# Side-chain changes in a minibinder for an EF-hand protein

The target is an EF-hand domain-containing protein from Rhodopseudomonas.

Target sequence: MSMRARLAALTVVTILSTAAAAESPSLEHFLEQWDNDGDRAVTLAEIRQGREQRFFAFDTDANGYIDPQEYDRFDKVREAGIARFAPEDQDKIRQVAKGLTRAWNDTDGDGRVSRAEFLDGGETWLKALDKDGDGRVTIKDLS

Starting binder: QPPYMNPEEFEKIIDEIYEALIAGDKEKADKAIDKFVEWNFNKYMAMQGRRGRRRVRRRFRRAFRRFFF

Computed backbone of the complex, before any changes:
Amino acid sequence: MSMRARLAALTVVTILSTAAAAESPSLEHFLEQWDNDGDRAVTLAEIRQGREQRFFAFDTDANGYIDPQEYDRFDKVREAGIARFAPEDQDKIRQVAKGLTRAWNDTDGDGRVSRAEFLDGGETWLKALDKDGDGRVTIKDLS
Amino acid sequence: QPPYMNPEEFEKIIDEIYEALIAGDKEKADKAIDKFVEWNFNKYMAMQGRRGRRRVRRRFRRAFRRFFF
Repeated sequence: MSMRARLAALTVVTILSTAAAAESPSLEHFLEQWDNDGDRAVTLAEIRQGREQRFFAFDTDANGYIDPQEYDRFDKVREAGIARFAPEDQDKIRQVAKGLTRAWNDTDGDGRVSRAEFLDGGETWLKALDKDGDGRVTIKDLS
Repeated sequence: QPPYMNPEEFEKIIDEIYEALIAGDKEKADKAIDKFVEWNFNKYMAMQGRRGRRRVRRRFRRAFRRFFF
């Protein structure tokens, strides 16, 4: 193995190590969607704001509920965003995104999701992700 | 019913975004997402009884594009 091949191997390892240490696809996807101020921590206020925006968008007829057909559209958008990632990353992203599912948010089981149910689901979602209980979701919670 | 409440038109926008993202077609995705942003902006302004403003539209674009990335 030549001296140049060893130097090239060290350079590739260094670049890969730097990338692996800084980023995971599931964390970066979550931060892109929910971290408003770029501090790489997601608070309950940020979760609530982003859920209000999503509820507004997908409650198409503005009746205060996301009905099953409206939720199907929300599901389709989420799956499109996930499908861009490698298969081995998709499972983790879906696991983190569990709090956006119909099953998570339809707490009274009537087949539709009220605004109150959807917003309350954000609080329970943050609690589930926030492993150290400090009220924020960070890289150590999603690793 | 009002255009911003027509579920078939909204469904077409969602389908365009889905297809563009799956195909990896960035230009097509950006155009379809802009339709989604404009739909929601018009809905908001109609519910508020206000005319559209460029600054408010730009804020909607920033907030609503994040749904897809």

All structures and binding outcomes here are computed predictions that await experimental testing.

## Phenylalanine 10 to tryptophan, lysine 43 to isoleucine, phenylalanine 64 to tryptophan, arginine 66 to lysine

Q: How does a candidate altered in all three helices compare with the starting baseline?

A: It underperforms badly in silico and is dropped. Ile43 cannot replace the lysine's hydrogen bonds to the backbone of target Phe56 and Asp59. Both tryptophans find contacts and Lys66 pairs with target Glu32, but the binder shifts position. No single change can be blamed.

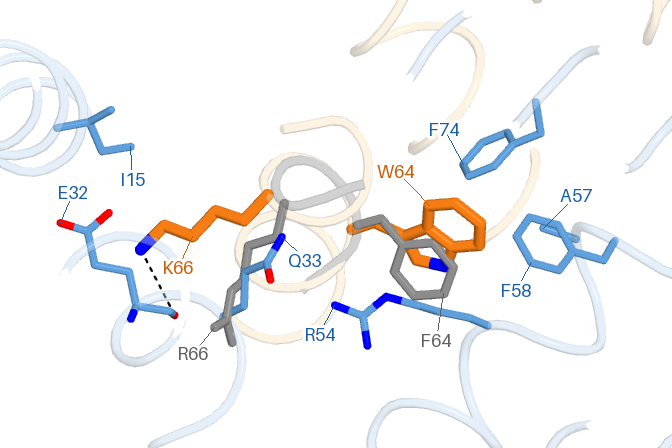
Arginine 66 to lysine and phenylalanine 64 to tryptophan, with old side chains gray, new ones orange, and target residues including Glu32 and Phe58 blue. In every panel, a dashed line is a polar contact in that particular model; the description keeps to bonds found in a majority of the models.

## Methionine 5 to arginine, arginine 66 to tyrosine, phenylalanine 67 to glutamine, phenylalanine 69 to histidine

Q: What comes of changing both ends of the binder?

A: Binding is less likely, by the model, so the baseline stays. The binder moves, and none of the new residues holds a steady contact. Losing Phe67's packing against target Gln53, Arg54 and Phe58 may contribute.

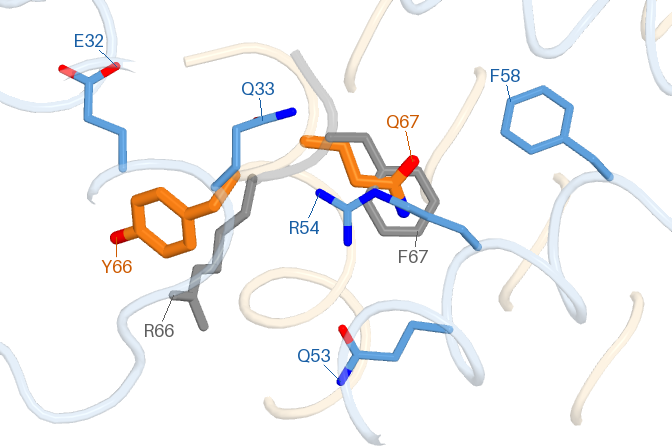
Arginine 66 to tyrosine and phenylalanine 67 to glutamine, with target Gln33, Arg54 and Phe58.

## Proline 7 to glycine, phenylalanine 36 to aspartate, phenylalanine 64 to isoleucine, arginine 66 to alanine

Q: How do these smaller helical residues fare?

A: The candidate underperforms in silico and is set aside. In a shifted pose, Asp36 forms a salt bridge with target Arg54, whereas Phe36 rested on target Phe58. The charge pair may be a poor substitute for nonpolar packing, though Ala66 also loses the arginine's hydrogen bonds.

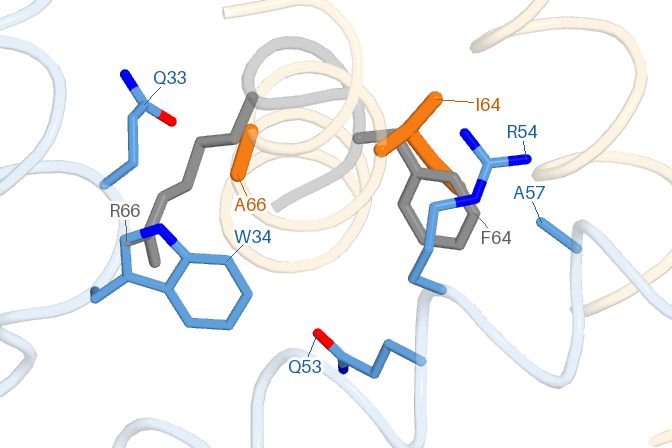
Arginine 66 to alanine and phenylalanine 64 to isoleucine, with target Gln33, Trp34 and Arg54.

## Phenylalanine 10 to tyrosine, phenylalanine 69 to histidine

Q: Do more polar rings in helix 1 and the tail matter?

A: Predicted binding is about the same, and neither is kept. Tyr10 exchanges packing on target Phe58 and Arg73 for a hydrogen bond to the target's Ala57 backbone. His69 still bonds to target Arg84 through its own backbone, which needs no particular ring.

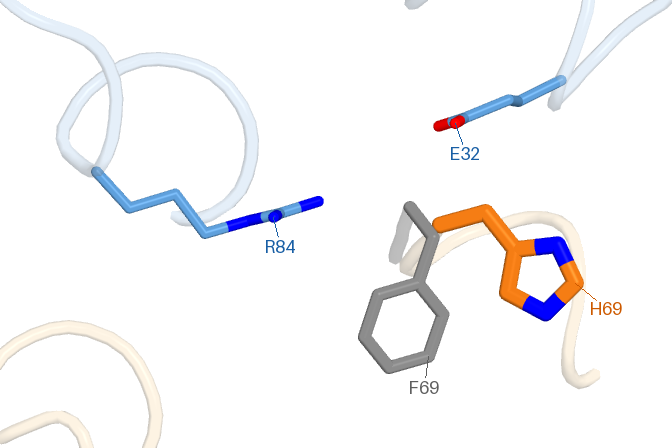
Phenylalanine 69 to histidine, with target Glu32 and Arg84.

## Tyrosine 4 to histidine, isoleucine 14 to phenylalanine, tyrosine 18 to tryptophan, phenylalanine 68 to leucine

Q: What happens when helix 1 gains bulk and both ends lose some?

A: The model finds binding far less likely, and the baseline stands. Phe14 and Trp18 both reach target Val77, but the binder shifts and Leu68 loses the old ring's contact there. Crowding by the larger rings is one possible cause.

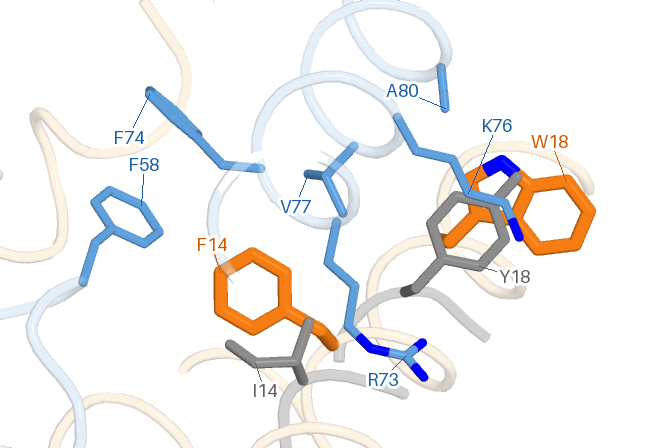
Isoleucine 14 to phenylalanine and tyrosine 18 to tryptophan, with target Phe58, Lys76 and Val77.

## Methionine 5 to glutamate, phenylalanine 67 to isoleucine

Q: What follows from an acid in the opening loop and a branched residue in helix 3?

A: The candidate ties in silico and is not adopted. Glu5 lets go of target Asp61, while Ile67 retains packing on target Arg54 and a backbone hydrogen bond to target Gln33. A ring seems optional at binder position 67.

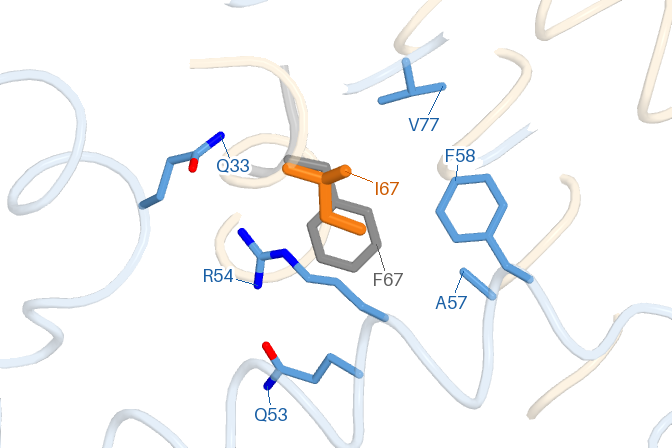
Phenylalanine 67 to isoleucine, with target Gln33, Arg54 and Phe58.

## Tyrosine 18 to histidine, asparagine 40 to phenylalanine, lysine 43 to tyrosine, phenylalanine 68 to arginine

Q: How does redistributing rings and charge among the helices turn out?

A: It underperforms severely in silico and is discarded. No reliable pose emerges, so new contacts cannot explain the result. The changes remove Lys43's hydrogen-bonding amine and put a charge where Phe68 met the target's nonpolar Val77, both plausible costs.

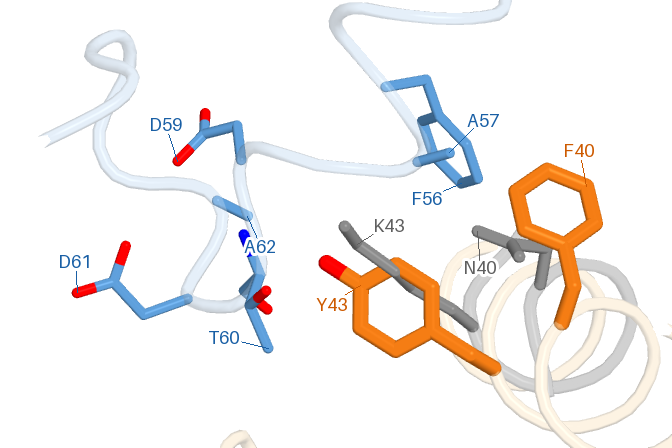
Lysine 43 to tyrosine and asparagine 40 to phenylalanine, overlaid on the baseline pose near target Phe56, Ala57 and Asp59.

## Isoleucine 14 to tyrosine, phenylalanine 67 to methionine

Q: What if helix 1 gains a ring while helix 3 loses one?

A: Binding is about as likely, by the model, leaving the baseline in place. Flexible Met67 preserves packing on target Gln53 and Arg54. Tyr14 reaches target Phe58 and Arg73 as binder Phe10 loses them, perhaps an even trade.

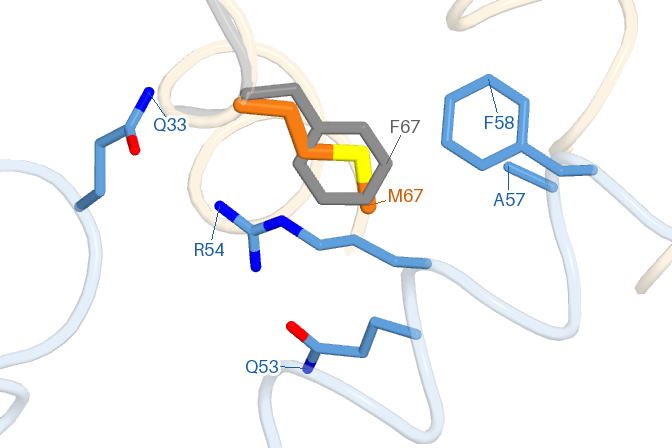
Phenylalanine 67 to methionine, with target Gln33, Gln53 and Arg54.

## Proline 7 to tryptophan, tryptophan 39 to leucine, tyrosine 44 to alanine, phenylalanine 67 to serine

Q: How does the binder respond to one more aromatic residue in helix 1 and three fewer elsewhere?

A: It becomes much less likely to bind, by the model, and the changes are dropped. Its placement is too uncertain to read contacts. Alanine and serine are probably too small to replace Tyr44 against target Phe56 and Phe67 against target Arg54.

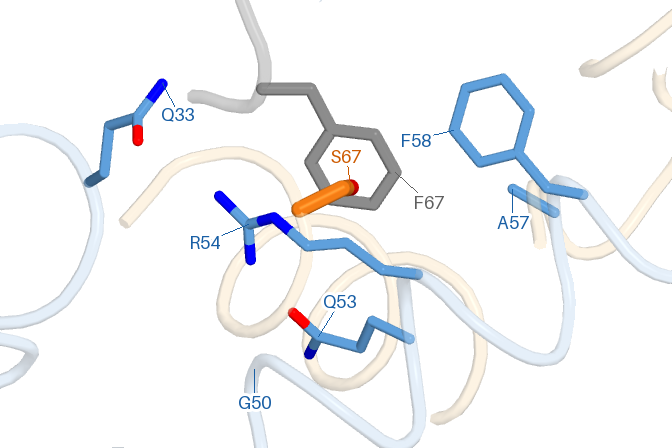
Phenylalanine 67 to serine, overlaid on the baseline pose near target Gln53, Arg54 and Phe58.

## Phenylalanine 67 to methionine, phenylalanine 69 to glutamine

Q: What do two flexible side chains near the C terminus do?

A: This candidate outperforms in silico and becomes the baseline. Met67 lies against target Gln53 and Arg54. Gln69 keeps its backbone hydrogen bonds, adds one to target Gln33 and packs against target Glu32. Glutamine may suit this polar patch, although that change is not tested alone.

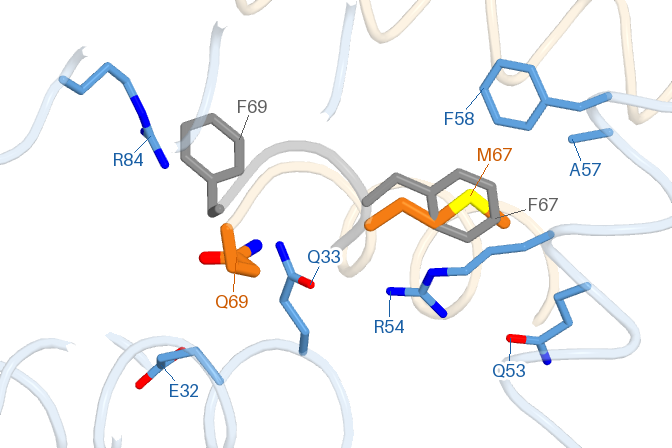
Phenylalanine 67 to methionine and phenylalanine 69 to glutamine, with target Glu32, Gln33, Arg54 and Arg84.

## Alanine 32 to valine, methionine 67 to leucine

Q: Does branching in helices 2 and 3 make a difference?

A: Modelled binding is far less likely, so neither change stays. Leu67 still touches target Arg54 but loses target Gln53 and the backbone bond to target Gln33. Val32 has no stable target contact, yet could disturb nearby binder Phe36, which leaves target Phe58.

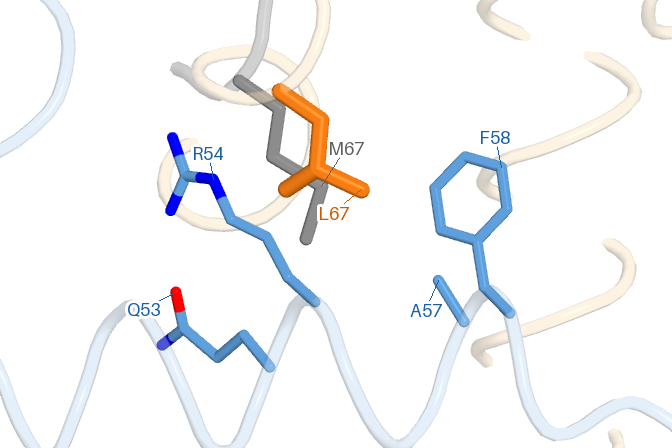
Methionine 67 to leucine, with target Gln53, Arg54 and Phe58.

## Methionine 5 to arginine, glutamine 69 to leucine

Q: How do these changes in the terminal loops compare?

A: They perform on a par with the baseline in silico and are not retained. Leu69 reproduces the glutamine's backbone bonds to target His29, Gln33 and Arg84, suggesting that the side-chain amide is dispensable. Arg5 loses contact with target Asp61.

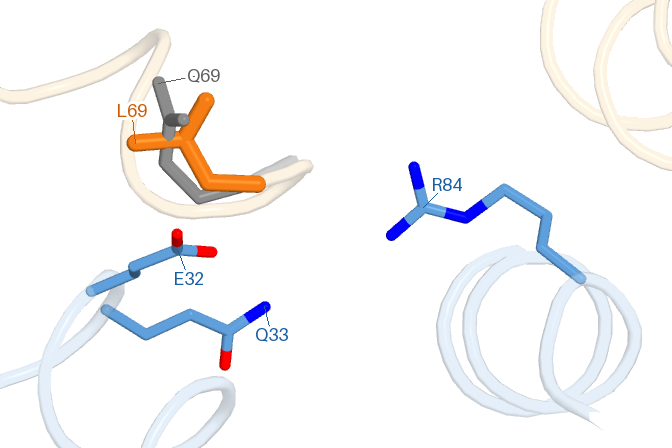
Glutamine 69 to leucine, with target Glu32, Gln33 and Arg84.

## Glutamate 11 to aspartate, lysine 43 to leucine

Q: What results from a shorter acid in helix 1 and one less charge in helix 2?

A: The pair underperforms in silico, and the baseline holds. Asp11 preserves the salt bridge to target Arg73. Leu43 still packs against target Phe56 but has no amine to bond with the target backbone, making it the likelier cause.

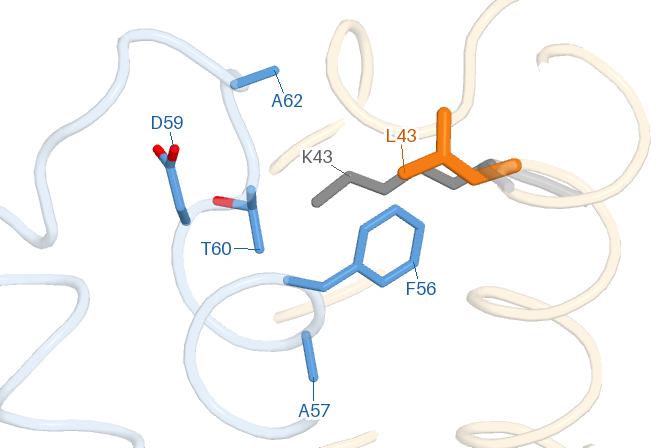
Lysine 43 to leucine, with target Phe56 and Asp59.

## Proline 7 to serine, asparagine 40 to leucine, methionine 67 to leucine, glutamine 69 to phenylalanine

Q: Where do a serine, two helical leucines and a restored terminal ring leave the binder?

A: It is far less likely to bind, by the model, and nothing carries forward. Leu40 maintains contact with target Ala57, but Leu67 again lacks the backbone bond to target Gln33, and Phe69 bonds only to target Arg84. Leucine may fit position 67 poorly, though it never appears alone.

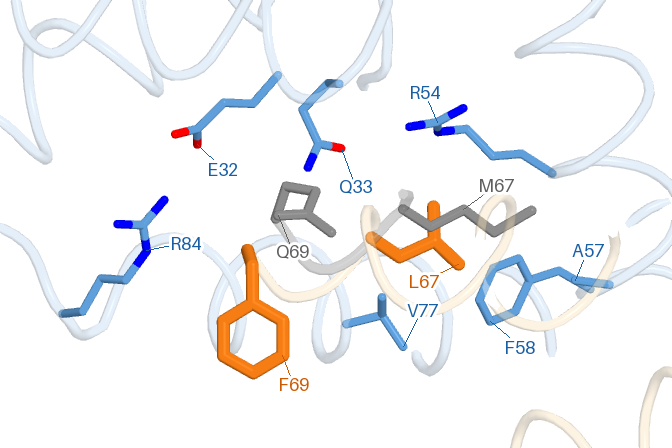
Glutamine 69 to phenylalanine and methionine 67 to leucine, with target Gln33, Arg54 and Arg84.

## Glutamate 11 to aspartate, asparagine 40 to glutamine, glutamine 48 to asparagine, phenylalanine 64 to tyrosine

Q: What is the effect of conservative changes across the helices?

A: Binding is more likely, by the model, and all four enter the baseline. Tyr64 adds a hydrogen bond to the backbone of target Gln53 while its ring stays packed. Asp11 pairs with target Arg73, Gln40 rests on target Ala57, and Asn48 makes no lasting contact. The new hydroxyl is a plausible contributor, but its effect is not isolated.

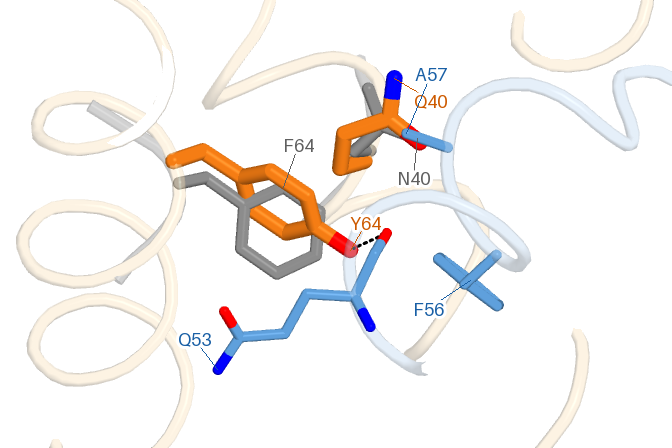
Phenylalanine 64 to tyrosine and asparagine 40 to glutamine, with target Gln53, Phe56 and Ala57.

## Methionine 5 to leucine, methionine 47 to leucine

Q: How does leucine serve in the opening loop and helix 2?

A: The computed result is essentially unchanged, so the methionines remain. Leu5 meets target Asp61, and Leu47 keeps target Phe56 while losing target Ala62. Either nonpolar chain seems adequate beside that ring.

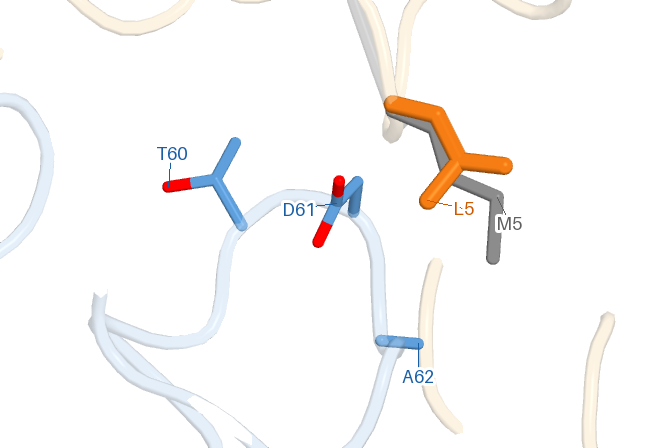
Methionine 5 to leucine, with target Thr60, Asp61 and Ala62.

## Lysine 43 to glutamine, arginine 66 to leucine

Q: What if helices 2 and 3 each lose a positive charge?

A: The candidate underperforms by a wide margin in silico and is rejected. Gln43, though polar, misses the backbone of target Phe56 and Asp59, perhaps lacking lysine's reach or charge. Leu66 loses the bond to the backbone of target Asp35, so either change could be responsible.

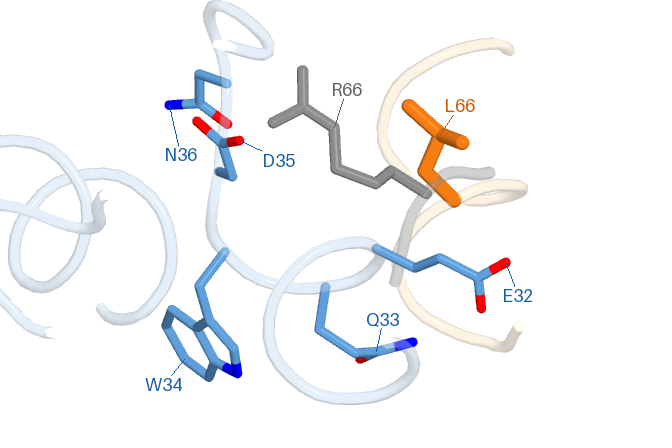
Arginine 66 to leucine, with target Gln33 and Asp35.

## Proline 7 to glutamine, aspartate 11 to tyrosine, aspartate 15 to glutamate, phenylalanine 36 to glutamate

Q: How does a reworked helix 1 fare alongside an acid in helix 2?

A: The model makes binding much less likely, and the baseline is kept. Gln7 gains a hydrogen bond to target Thr60 and Glu15 still pairs with target Lys76. However, Tyr11 cannot form the salt bridge to target Arg73, and Glu36 leaves target Ala57 and Phe58, a nonpolar patch that probably disfavors an acid.

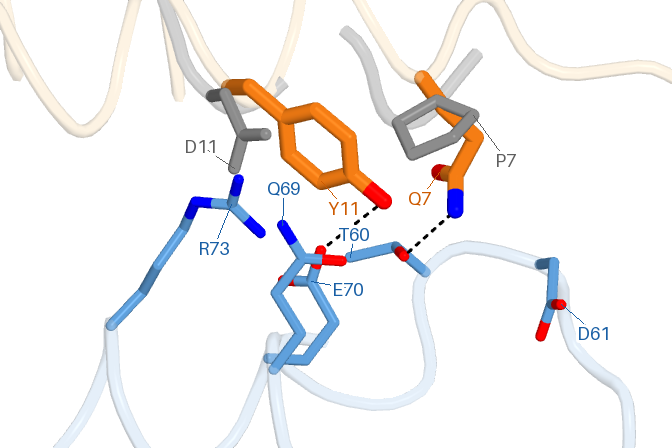
Aspartate 11 to tyrosine and proline 7 to glutamine, with target Thr60 and Arg73.

## Methionine 5 to leucine, alanine 63 to serine

Q: Do a loop leucine and a hydroxyl in helix 3 alter the prediction?

A: The candidate roughly matches the baseline in silico and does not replace it. Leu5 contacts target Asp61, while Ser63, like the alanine, only grazes target Gln53. Both positions appear peripheral.

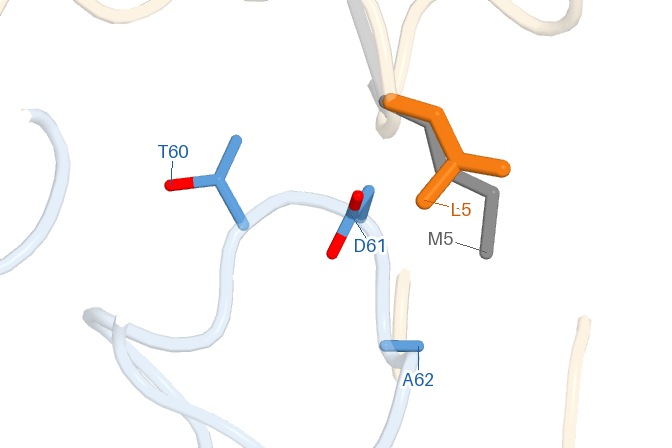
Methionine 5 to leucine, beside target Thr60, Asp61 and Ala62.

## What this target wants from a binder

The best design overall is: QPPYMNPEEFDKIIDEIYEALIAGDKEKADKAIDKFVEWQFNKYMAMNGRRGRRRVRRRFRRAYRRMFQ

It carries Asp11, Gln40, Asn48, Tyr64, Met67 and Gln69. By the model, it is far more likely to bind than the starting design, and its interface is predicted with confidence.

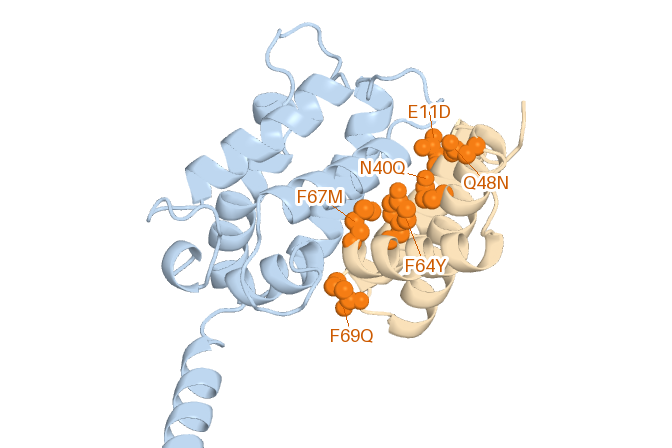
The final complex, with the target pale blue, the binder pale orange and side chains that differ from the start as orange spheres.

The predictions favor nonpolar cover for two target patches. Binder Phe10, Phe36, Tyr44, Met47, Tyr64 and Met67 surround target Phe56, Ala57 and Phe58, while binder Ile14, Tyr18, Leu21, Ile22 and Phe68 cover target Val77 and Ala80.

Around this packing, they favor acids at binder positions 11 and 15, facing target Arg73 and Lys76, and hydrogen-bond donors that reach the target backbone: binder Lys43, Tyr64 and Arg66. Binder position 69 seems to work mainly through its backbone, and position 5 tolerates varied chemistry.

The predictions argue against replacing binder Lys43 or Arg66, placing an acid at position 36, or using leucine or a polar residue at 67. Every candidate with such a change underperforms in silico, though each carries other changes too, so these rules remain inferences.